The target was a STAS-like domain-containing protein from a Hyphomicrobiales bacterium: MIRVLDIVPSADTTEQGLALLTHLLRGLRQEGDVVISFDGLRTATPSFVNASFVELLRDYPLEEIKRRVKVVKSTRLINEVIKERLFREAKLRAA

The starting binder was a nanobody of 113 residues: QVQLQESGGGLVQAGGSLRLSCAASGNFDPRDVMGWYRQAPGKEREFVAAIPSSGNAYYADSVKGRFTISRDNAKNTVYLQMNSLKPEDTAVYYCASGFPKYWGQGTQVTVSS

The predicted pose of the binder on its target:
Amino acid sequence: MIRVLDIVPSADTTEQGLALLTHLLRGLRQEGDVVISFDGLRTATPSFVNASFVELLRDYPLEEIKRRVKVVKSTRLINEVIKERLFREAKLRAA
Amino acid sequence: QVQLQESGGGLVQAGGSLRLSCAASGNFDPRDVMGWYRQAPGKEREFVAAIPSSGNAYYADSVKGRFTISRDNAKNTVYLQMNSLKPEDTAVYYCASGFPKYWGQGTQVTVSS
């Protein structure tokens, strides 16, 4: 399990998102699911989400991300940003 | 166990350009994000740019449109093309990988008016 606050002090910047991305990619290269905990966070910015979750679409299809990346101890606001940004980008990449 | 060696720093007049390079060696994972940070005297180190192995570049707002990061995955090398340089860009520039787990020694960039 990856806890966001163990990696970065907040979910606000592109830099912080890139730090999470490194852990997500390492987890996805292994078998099984990648569990991400947002415990202690109420919000995440589009900049953070773009550089972490949305960037995964360059290496993994949306359906695999949905199956394998499990977000836990999160908020509605964080989940909405993640879902909206992922689905928007996946739609744009589908031709 | 990862070594990062920067090059390409120097003194340049405002409006000029420089190209920084950083070669990674040792036990480097070519799938890691590589990037650049900078630290001006009396300031905290700040993020400049980063590029995952996908090649999709990310930039700090202060450098967008002026700086371009690129990487050559076959050479484990990342580049920072710095155009339209300003005195405010004066800093020691550090290469980073493993975000950021490994650091170079830094290369000085000085932009004079």
């Amino acid at each position: 399990m990856i806890r966001v606050l163990d990696i970065v002090p907040s979910a606000d910047t592109t830099e912080q998102g890139l730090a999470l991305l490194t852990h997500l990619l390492r987890g996805l290269r292994q078998e099984g699911d990648v569990v991400i905990s947002f415990d202690g966070l109420r919000t995440a910015t589009p900049s953070f989400v773009n550089a972490s979750f949305v960037e995964l679409l360059r290496d993994y299809p949306l359906e695999e991300i949905k199956r394998r990346v499990k977000v836990v101890k999160s908020t509605r606001l964080i989940n909405e940003v993640i879902k909206e940004r992922l689905f928007r980008e996946a739609k744009l990449r589908a031709a | 166990q990862v070594q990062l060696q920067e090059s390409g720093g120097g003194l340049v007049q405002a409006g000029g350009s420089l190209r920084l390079s950083c070669a990674a060696s040792g036990n480097f994972d070519p799938r890691d994000v590589m990037g650049w940070y900078r630290q001006a005297p009396g300031k905290e180190r700040e993020f400049v740019a980063a590029i995952p192995s996908s090649g999709n570049a990310y930039y700090a707002d202060s450098v967008k449109g002026r700086f371009t990061i690129s990487r050559d995955n076959a050479k484990n090398t990342v580049y920072l093309q710095m155009n339209s340089l300003k005195p405010e860009d004066t800093a020691v520039y550090y290469c980073a990988s493993g975000f950021p787990k490994y650091w170079g020694q830094g290369t000085q960039v000085t932009v004079s008016s």

The site lay on the target's helices. A nonpolar patch around target L18 and L21 was bordered by the charged target residues E15, R26, R29, E55 and R58. The binder's CDR1 faced target R26 and R29, CDR2 reached E55 and R58, and CDR3 touched L18, while binder framework residues Y37 and F47 met target E15. Numbering is sequential along each chain, not by an antibody scheme. All structures and binding effects were computed, not measured. Each step mutated the parent, meaning the best binder so far.

Step 1 made N56R in CDR2, where the asparagine hydrogen-bonded to target E55 and R58. The model expected binding to fall. The arginine lay against both residues but bonded to neither, and its positive charge was probably unwelcome beside target R58.

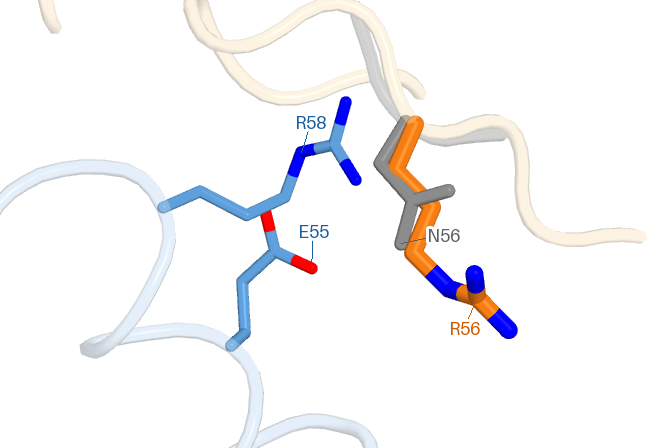
N56R beside target E55 and R58, with the old side chain gray, the new one orange and target residues blue. Dashes in these pictures mark polar contacts in a single prediction; the text counts only contacts that most of the models share.

Step 2 paired N56T with R31N, which removed a CDR1 arginine resting against the like-charged target R29. In the prediction, the variant behaved much like the parent, which was retained. Binder N31 still touched target R29, and T56 kept the hydrogen bonds to target E55 and R58, suggesting that another short polar residue could serve there.

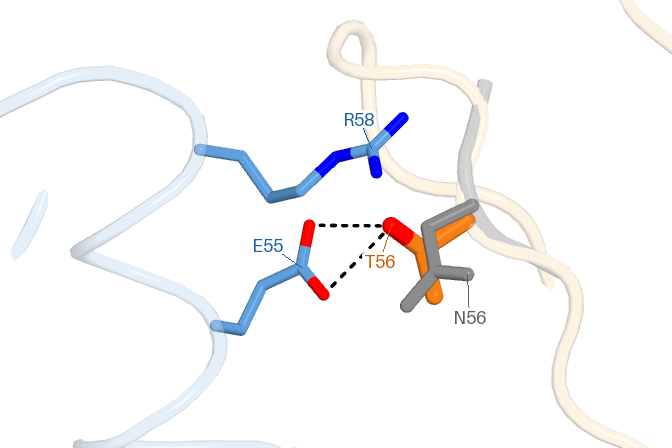
N56T with target E55 and R58.

Step 3 combined D29Q, R31D and N56W, replacing both CDR1 residues that contacted target R29 along with the hydrogen-bonding asparagine. The computed outcome was a loss of binding. Binder D31 took over the salt bridge to target R29, but Q29 found no stable partner and W56 merely leaned on target R58. Either deficit could have outweighed the new ion pair.

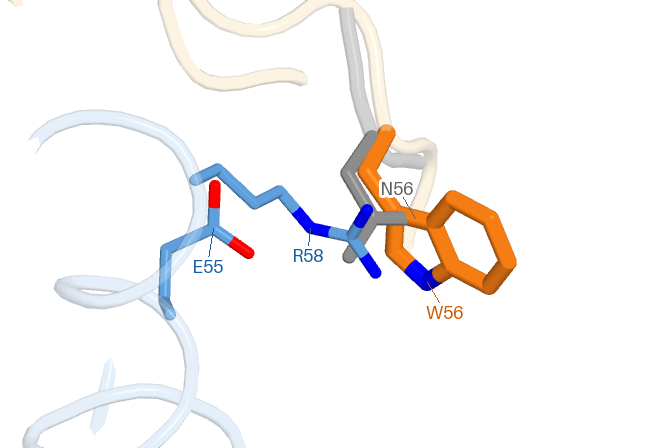
N56W with target E55 and R58.

Step 4 made D32L, removing a CDR1 salt bridge to target R26. Predicted engagement of the target waned sharply, and the model could not place the binder reliably. Leucine may have been too nonpolar for this spot, since it can neither pair with a charge nor accept a side-chain hydrogen bond.

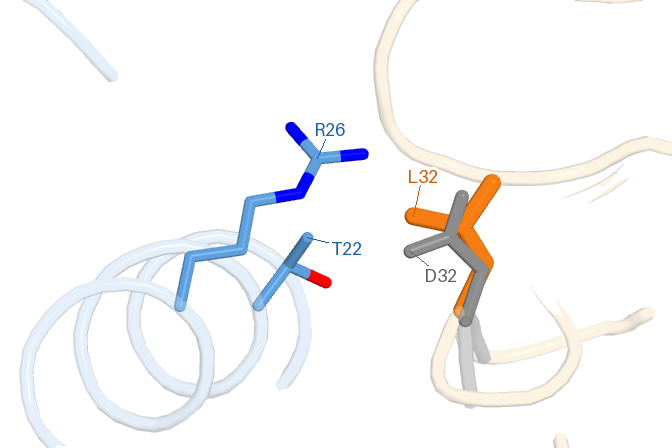
D32L, laid onto the parent's pose, with target T22 and R26.

Step 5 revisited R31N and N56T and added P52L, at a CDR2 proline nestled against target L21 and E55. The modelled effect was strongly unfavorable, with no dependable binding geometry. Because the other two mutations had been tolerated together in step 2, P52L was implicated. Leucine perhaps crowded the target or failed to preserve the loop's shape.

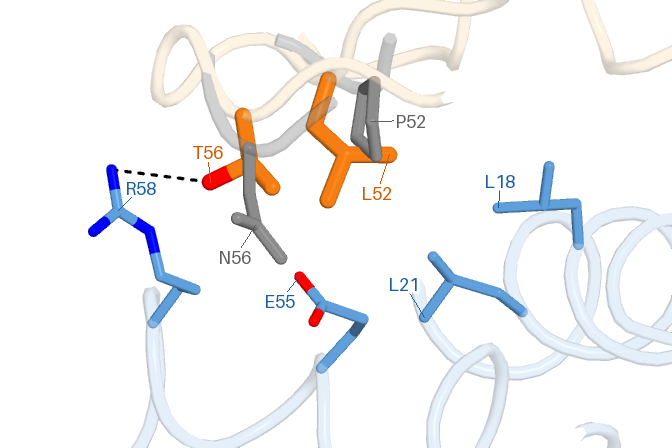
P52L and N56T with target L18, L21, E55 and R58.

Step 6 combined R31I, Y58F and F99L. The arginine had sat by target R29, the CDR2 tyrosine had covered target T14, L18, A51 and E55 and hydrogen-bonded to E55, and the CDR3 phenylalanine had touched target L18. The model's verdict was a gain, and this variant became the parent. Binder I31 packed against target L25 and R29, F58 kept the ring contacts without the hydrogen bond, and L99 met target A19, T22 and H23. Binder D29 also gained a salt bridge to target R26. Trading charge repulsion for nonpolar packing plausibly helped, although no single mutation could be credited.

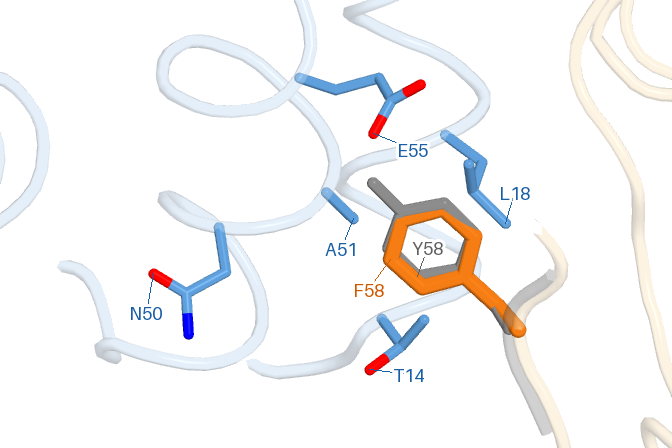
Y58F with target T14, L18, N50, A51 and E55.

Step 7 tested N56R in the new parent, whose asparagine still bonded to target E55 and R58. Binding was expected to fall. This time the arginine formed a salt bridge with target E55, which apparently could not make up for the asparagine's bonds to both neighbors.

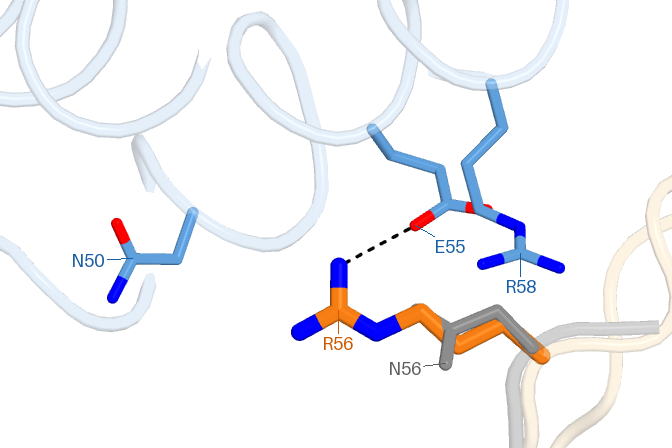
N56R with target N50, E55 and R58.

Step 8 made I31L, at the isoleucine lying against target L25 and R29. The variant was modelled as a severely compromised binder. Leucine touched the same residues, so the contacts did not explain the loss. The exact shape of the side chain may have mattered.

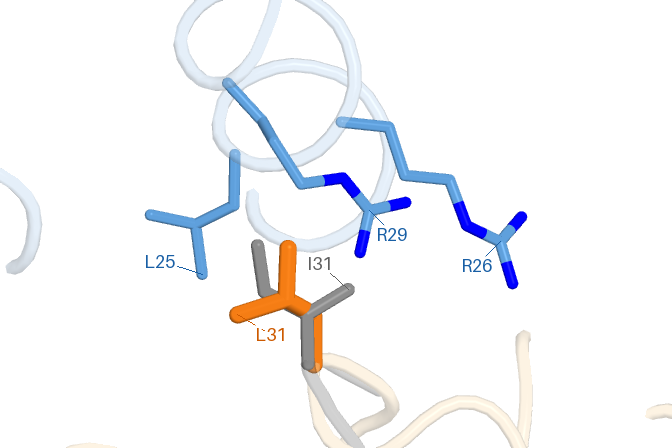
I31L with target L25, R26 and R29.

Step 9 joined D29V to G98R. The aspartate had paired with target R26 and R29, while the CDR3 glycine only grazed target T22. The predicted outcome was a large loss, with no trustworthy complex. Removing the salt bridges and bringing a long cation near target L18 were both possible causes.

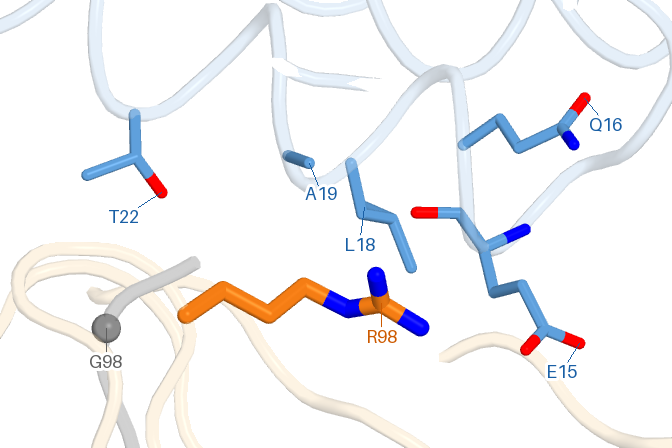
G98R, laid onto the parent's pose, with target E15, Q16, L18, A19 and T22.

Step 10 made N56Q, lengthening by one methylene the amide that linked target E55 and R58. Computed engagement dropped steeply. Glutamine kept the hydrogen bond to target R58 but lost the one to E55, suggesting that reach mattered as well as polarity.

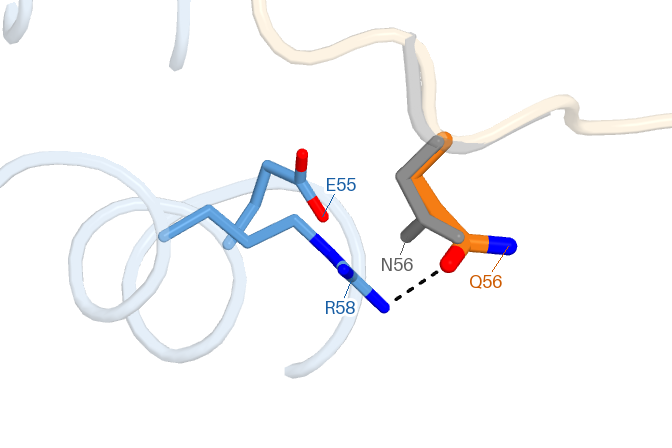
N56Q with target E55 and R58.

Step 11 combined S54P, F58G and L99Y. The CDR2 serine had hydrogen-bonded to target E55, the phenylalanine had covered the area around target L18, and the leucine had met target A19, T22 and H23. The predicted effect was highly unfavorable, and the binder's position became uncertain. A lost hydroxyl, altered backbone flexibility or a bulkier CDR3 could each have contributed.

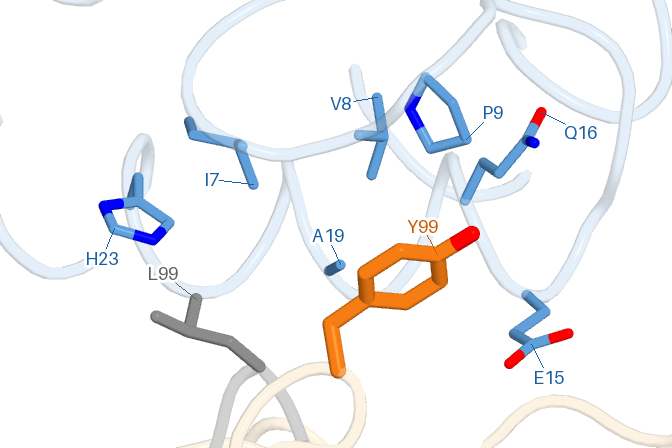
L99Y with target I7, V8, P9, E15, Q16, A19 and H23.

Step 12 paired N56A with L99H, altering the link to target E55 and R58 and the packing on target A19, T22 and H23. The computed verdict was a heavy loss. Binder A56 touched only target R58, and H99 no longer reached target T22. The missing hydrogen bonds at position 56 were a likely cause, though not an isolated one.

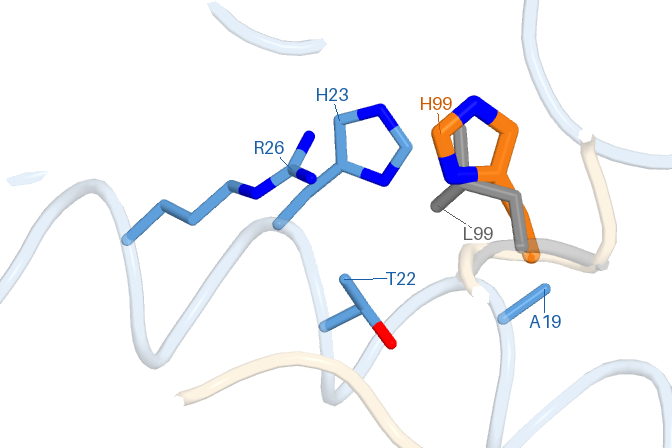
L99H with target A19, T22, H23 and R26.

Step 13 made S54A, at the serine that bonded to target E55 and rested on R58. The model expected binding to fall drastically and found no convincing arrangement of the chains. Since alanine differs only in lacking the hydroxyl, that group's bond to target E55 probably anchored CDR2.

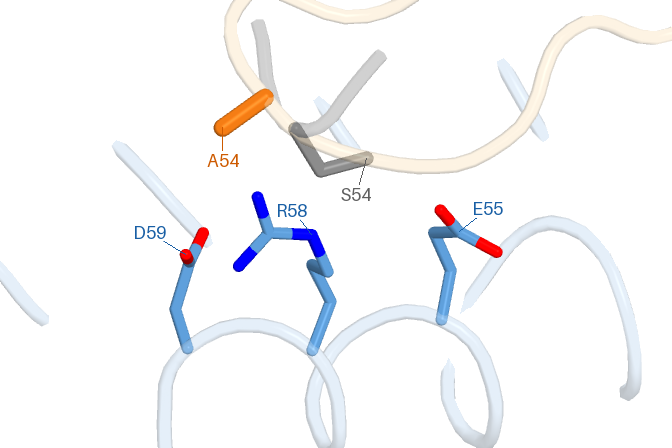
S54A with target E55, R58 and D59.

Step 14 made G98F, at the glycine that brushed target T22. The variant behaved as an improved binder in the prediction and became the parent. The ring settled against target L18, probably burying nonpolar surface that glycine had left uncovered. Binder L99 left target A19 and gained packing and a backbone hydrogen bond with target R26. Binder D32 lost its salt bridge to that arginine, so the ion pair itself appeared dispensable here.

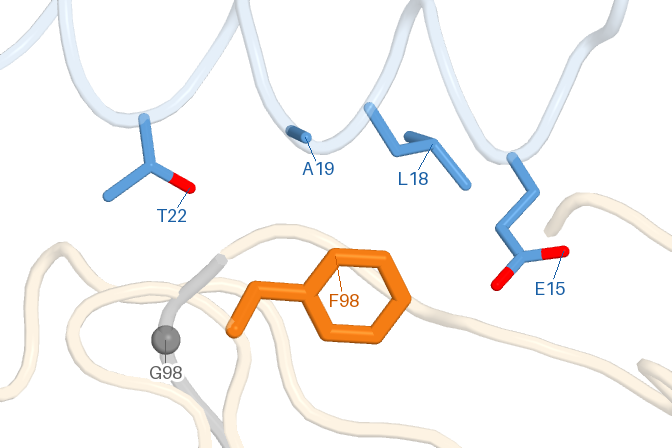
G98F with target E15, L18, A19 and T22.

Step 15 combined S54H and F98L, changing the residues that bonded to target E55 and covered target L18. The outcome was a major loss of predicted binding. Binder L98 still touched target L18, but H54 bonded to target D59 instead of E55, and N56 lost its bond to target R58. A new salt bridge from binder K101 to target E15 did not compensate. Disruption of the CDR2 network was plausible, but the smaller residue at 98 may also have counted.

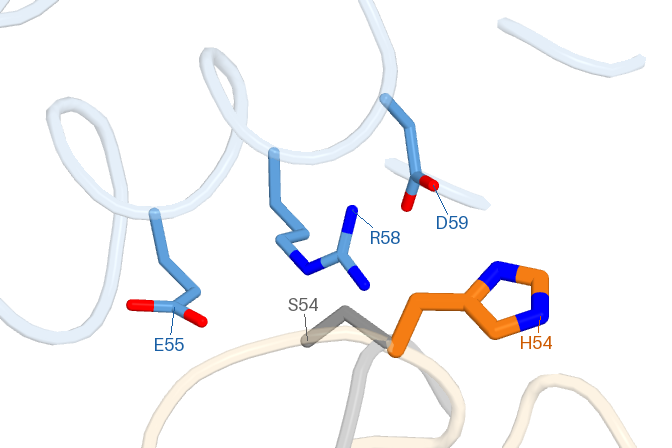
S54H with target E55, R58 and D59.

Step 16 paired F58S with L99Q. The phenylalanine had contacted target T14, L18, A51 and E55, and the leucine target T22, H23 and R26. Modelled engagement intensified, and the variant became the parent. Binder Q99 hydrogen-bonded to target H23, reached A19 and kept the backbone bond to R26. Binder S58 only skimmed the target, while V33 and P52 now packed on target L18. The new hydrogen bond and this repacking may have offset the missing ring, but the mutations were not tested separately.

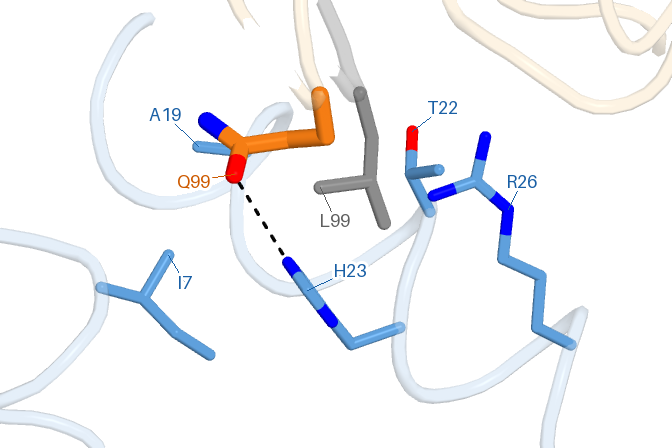
L99Q with target I7, A19, T22, H23 and R26.

Step 17 made D29Q alone, at the aspartate paired with target R26 and R29. The computed effect was very unfavorable, leaving no reliable docking. Glutamine is polar but neutral, so the negative charge was probably what secured CDR1 to these arginines.

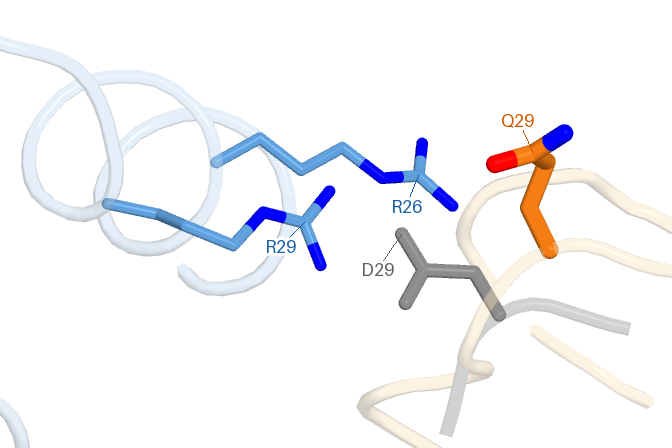
D29Q, laid onto the parent's pose, with target R26 and R29.

Step 18 combined I31S and N56E. The isoleucine had packed against target L25, R26 and R29, and the asparagine had linked target E55 and R58. The predicted verdict was a large loss, without a well-defined complex. Serine offered little nonpolar surface, and glutamate may have been repelled by target E55.

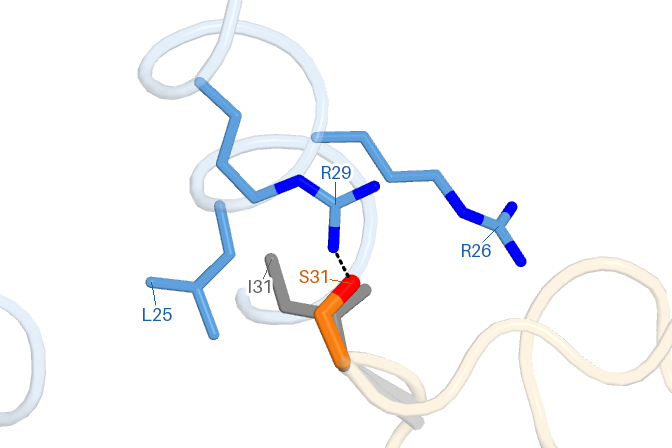
I31S with target L25, R26 and R29.

Step 19 paired I31V with P52E, shortening the same isoleucine and replacing the proline that lay on target L18 and L21. Binding was expected to fall markedly, and the model again settled on no credible placement. A carboxylate against these leucines was probably costly, although the smaller valine could also have contributed.

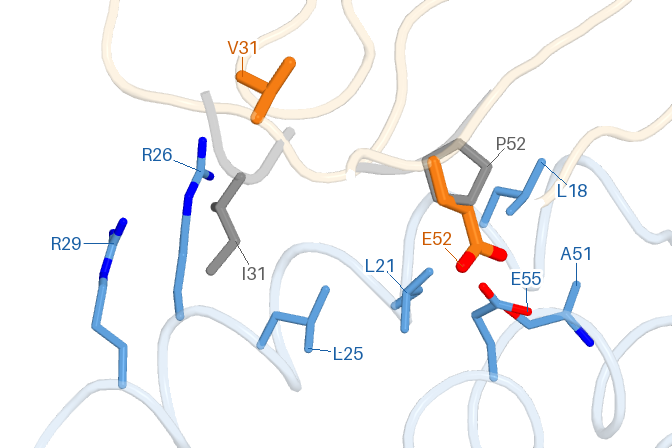
P52E and I31V, laid onto the parent's pose, with target L18, L21, L25, R26, R29, A51 and E55.

The best design came from step 16 and differed from the start by R31I, Y58S, G98F and F99Q. It was predicted to bind far better than the starting nanobody, with a confidently modelled interface.

Its sequence was: QVQLQESGGGLVQAGGSLRLSCAASGNFDPIDVMGWYRQAPGKEREFVAAIPSSGNASYADSVKGRFTISRDNAKNTVYLQMNSLKPEDTAVYYCASFQPKYWGQGTQVTVSS

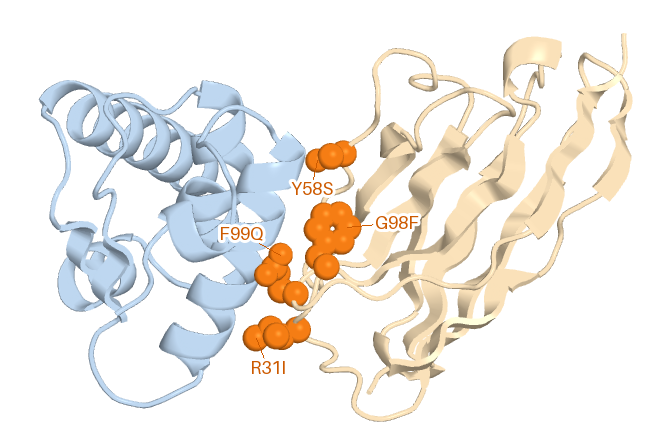
The final complex, with the target pale blue, the binder pale orange and side chains that differ from the start as orange spheres.

The predictions favored a binder with nonpolar cover for the target's leucines and closely matched polar groups around them. Binder F98, V33 and P52 covered target L18, and I31 fitted against target L25. Around these, the model preferred a negative charge at binder position 29 for target R26 and R29, a serine hydroxyl at 54 for target E55, and a short polar side chain at 56 bonding to both target E55 and R58. Binder D32 hydrogen-bonded to target T22 and Q99 to H23, while framework Y37 and F47 held target E15. Position 58 did not need a ring once F98 and Q99 were present. The predictions argued against neutralizing D29, removing the hydroxyl of S54, lengthening N56, and putting leucine at binder positions 31, 32 or 52.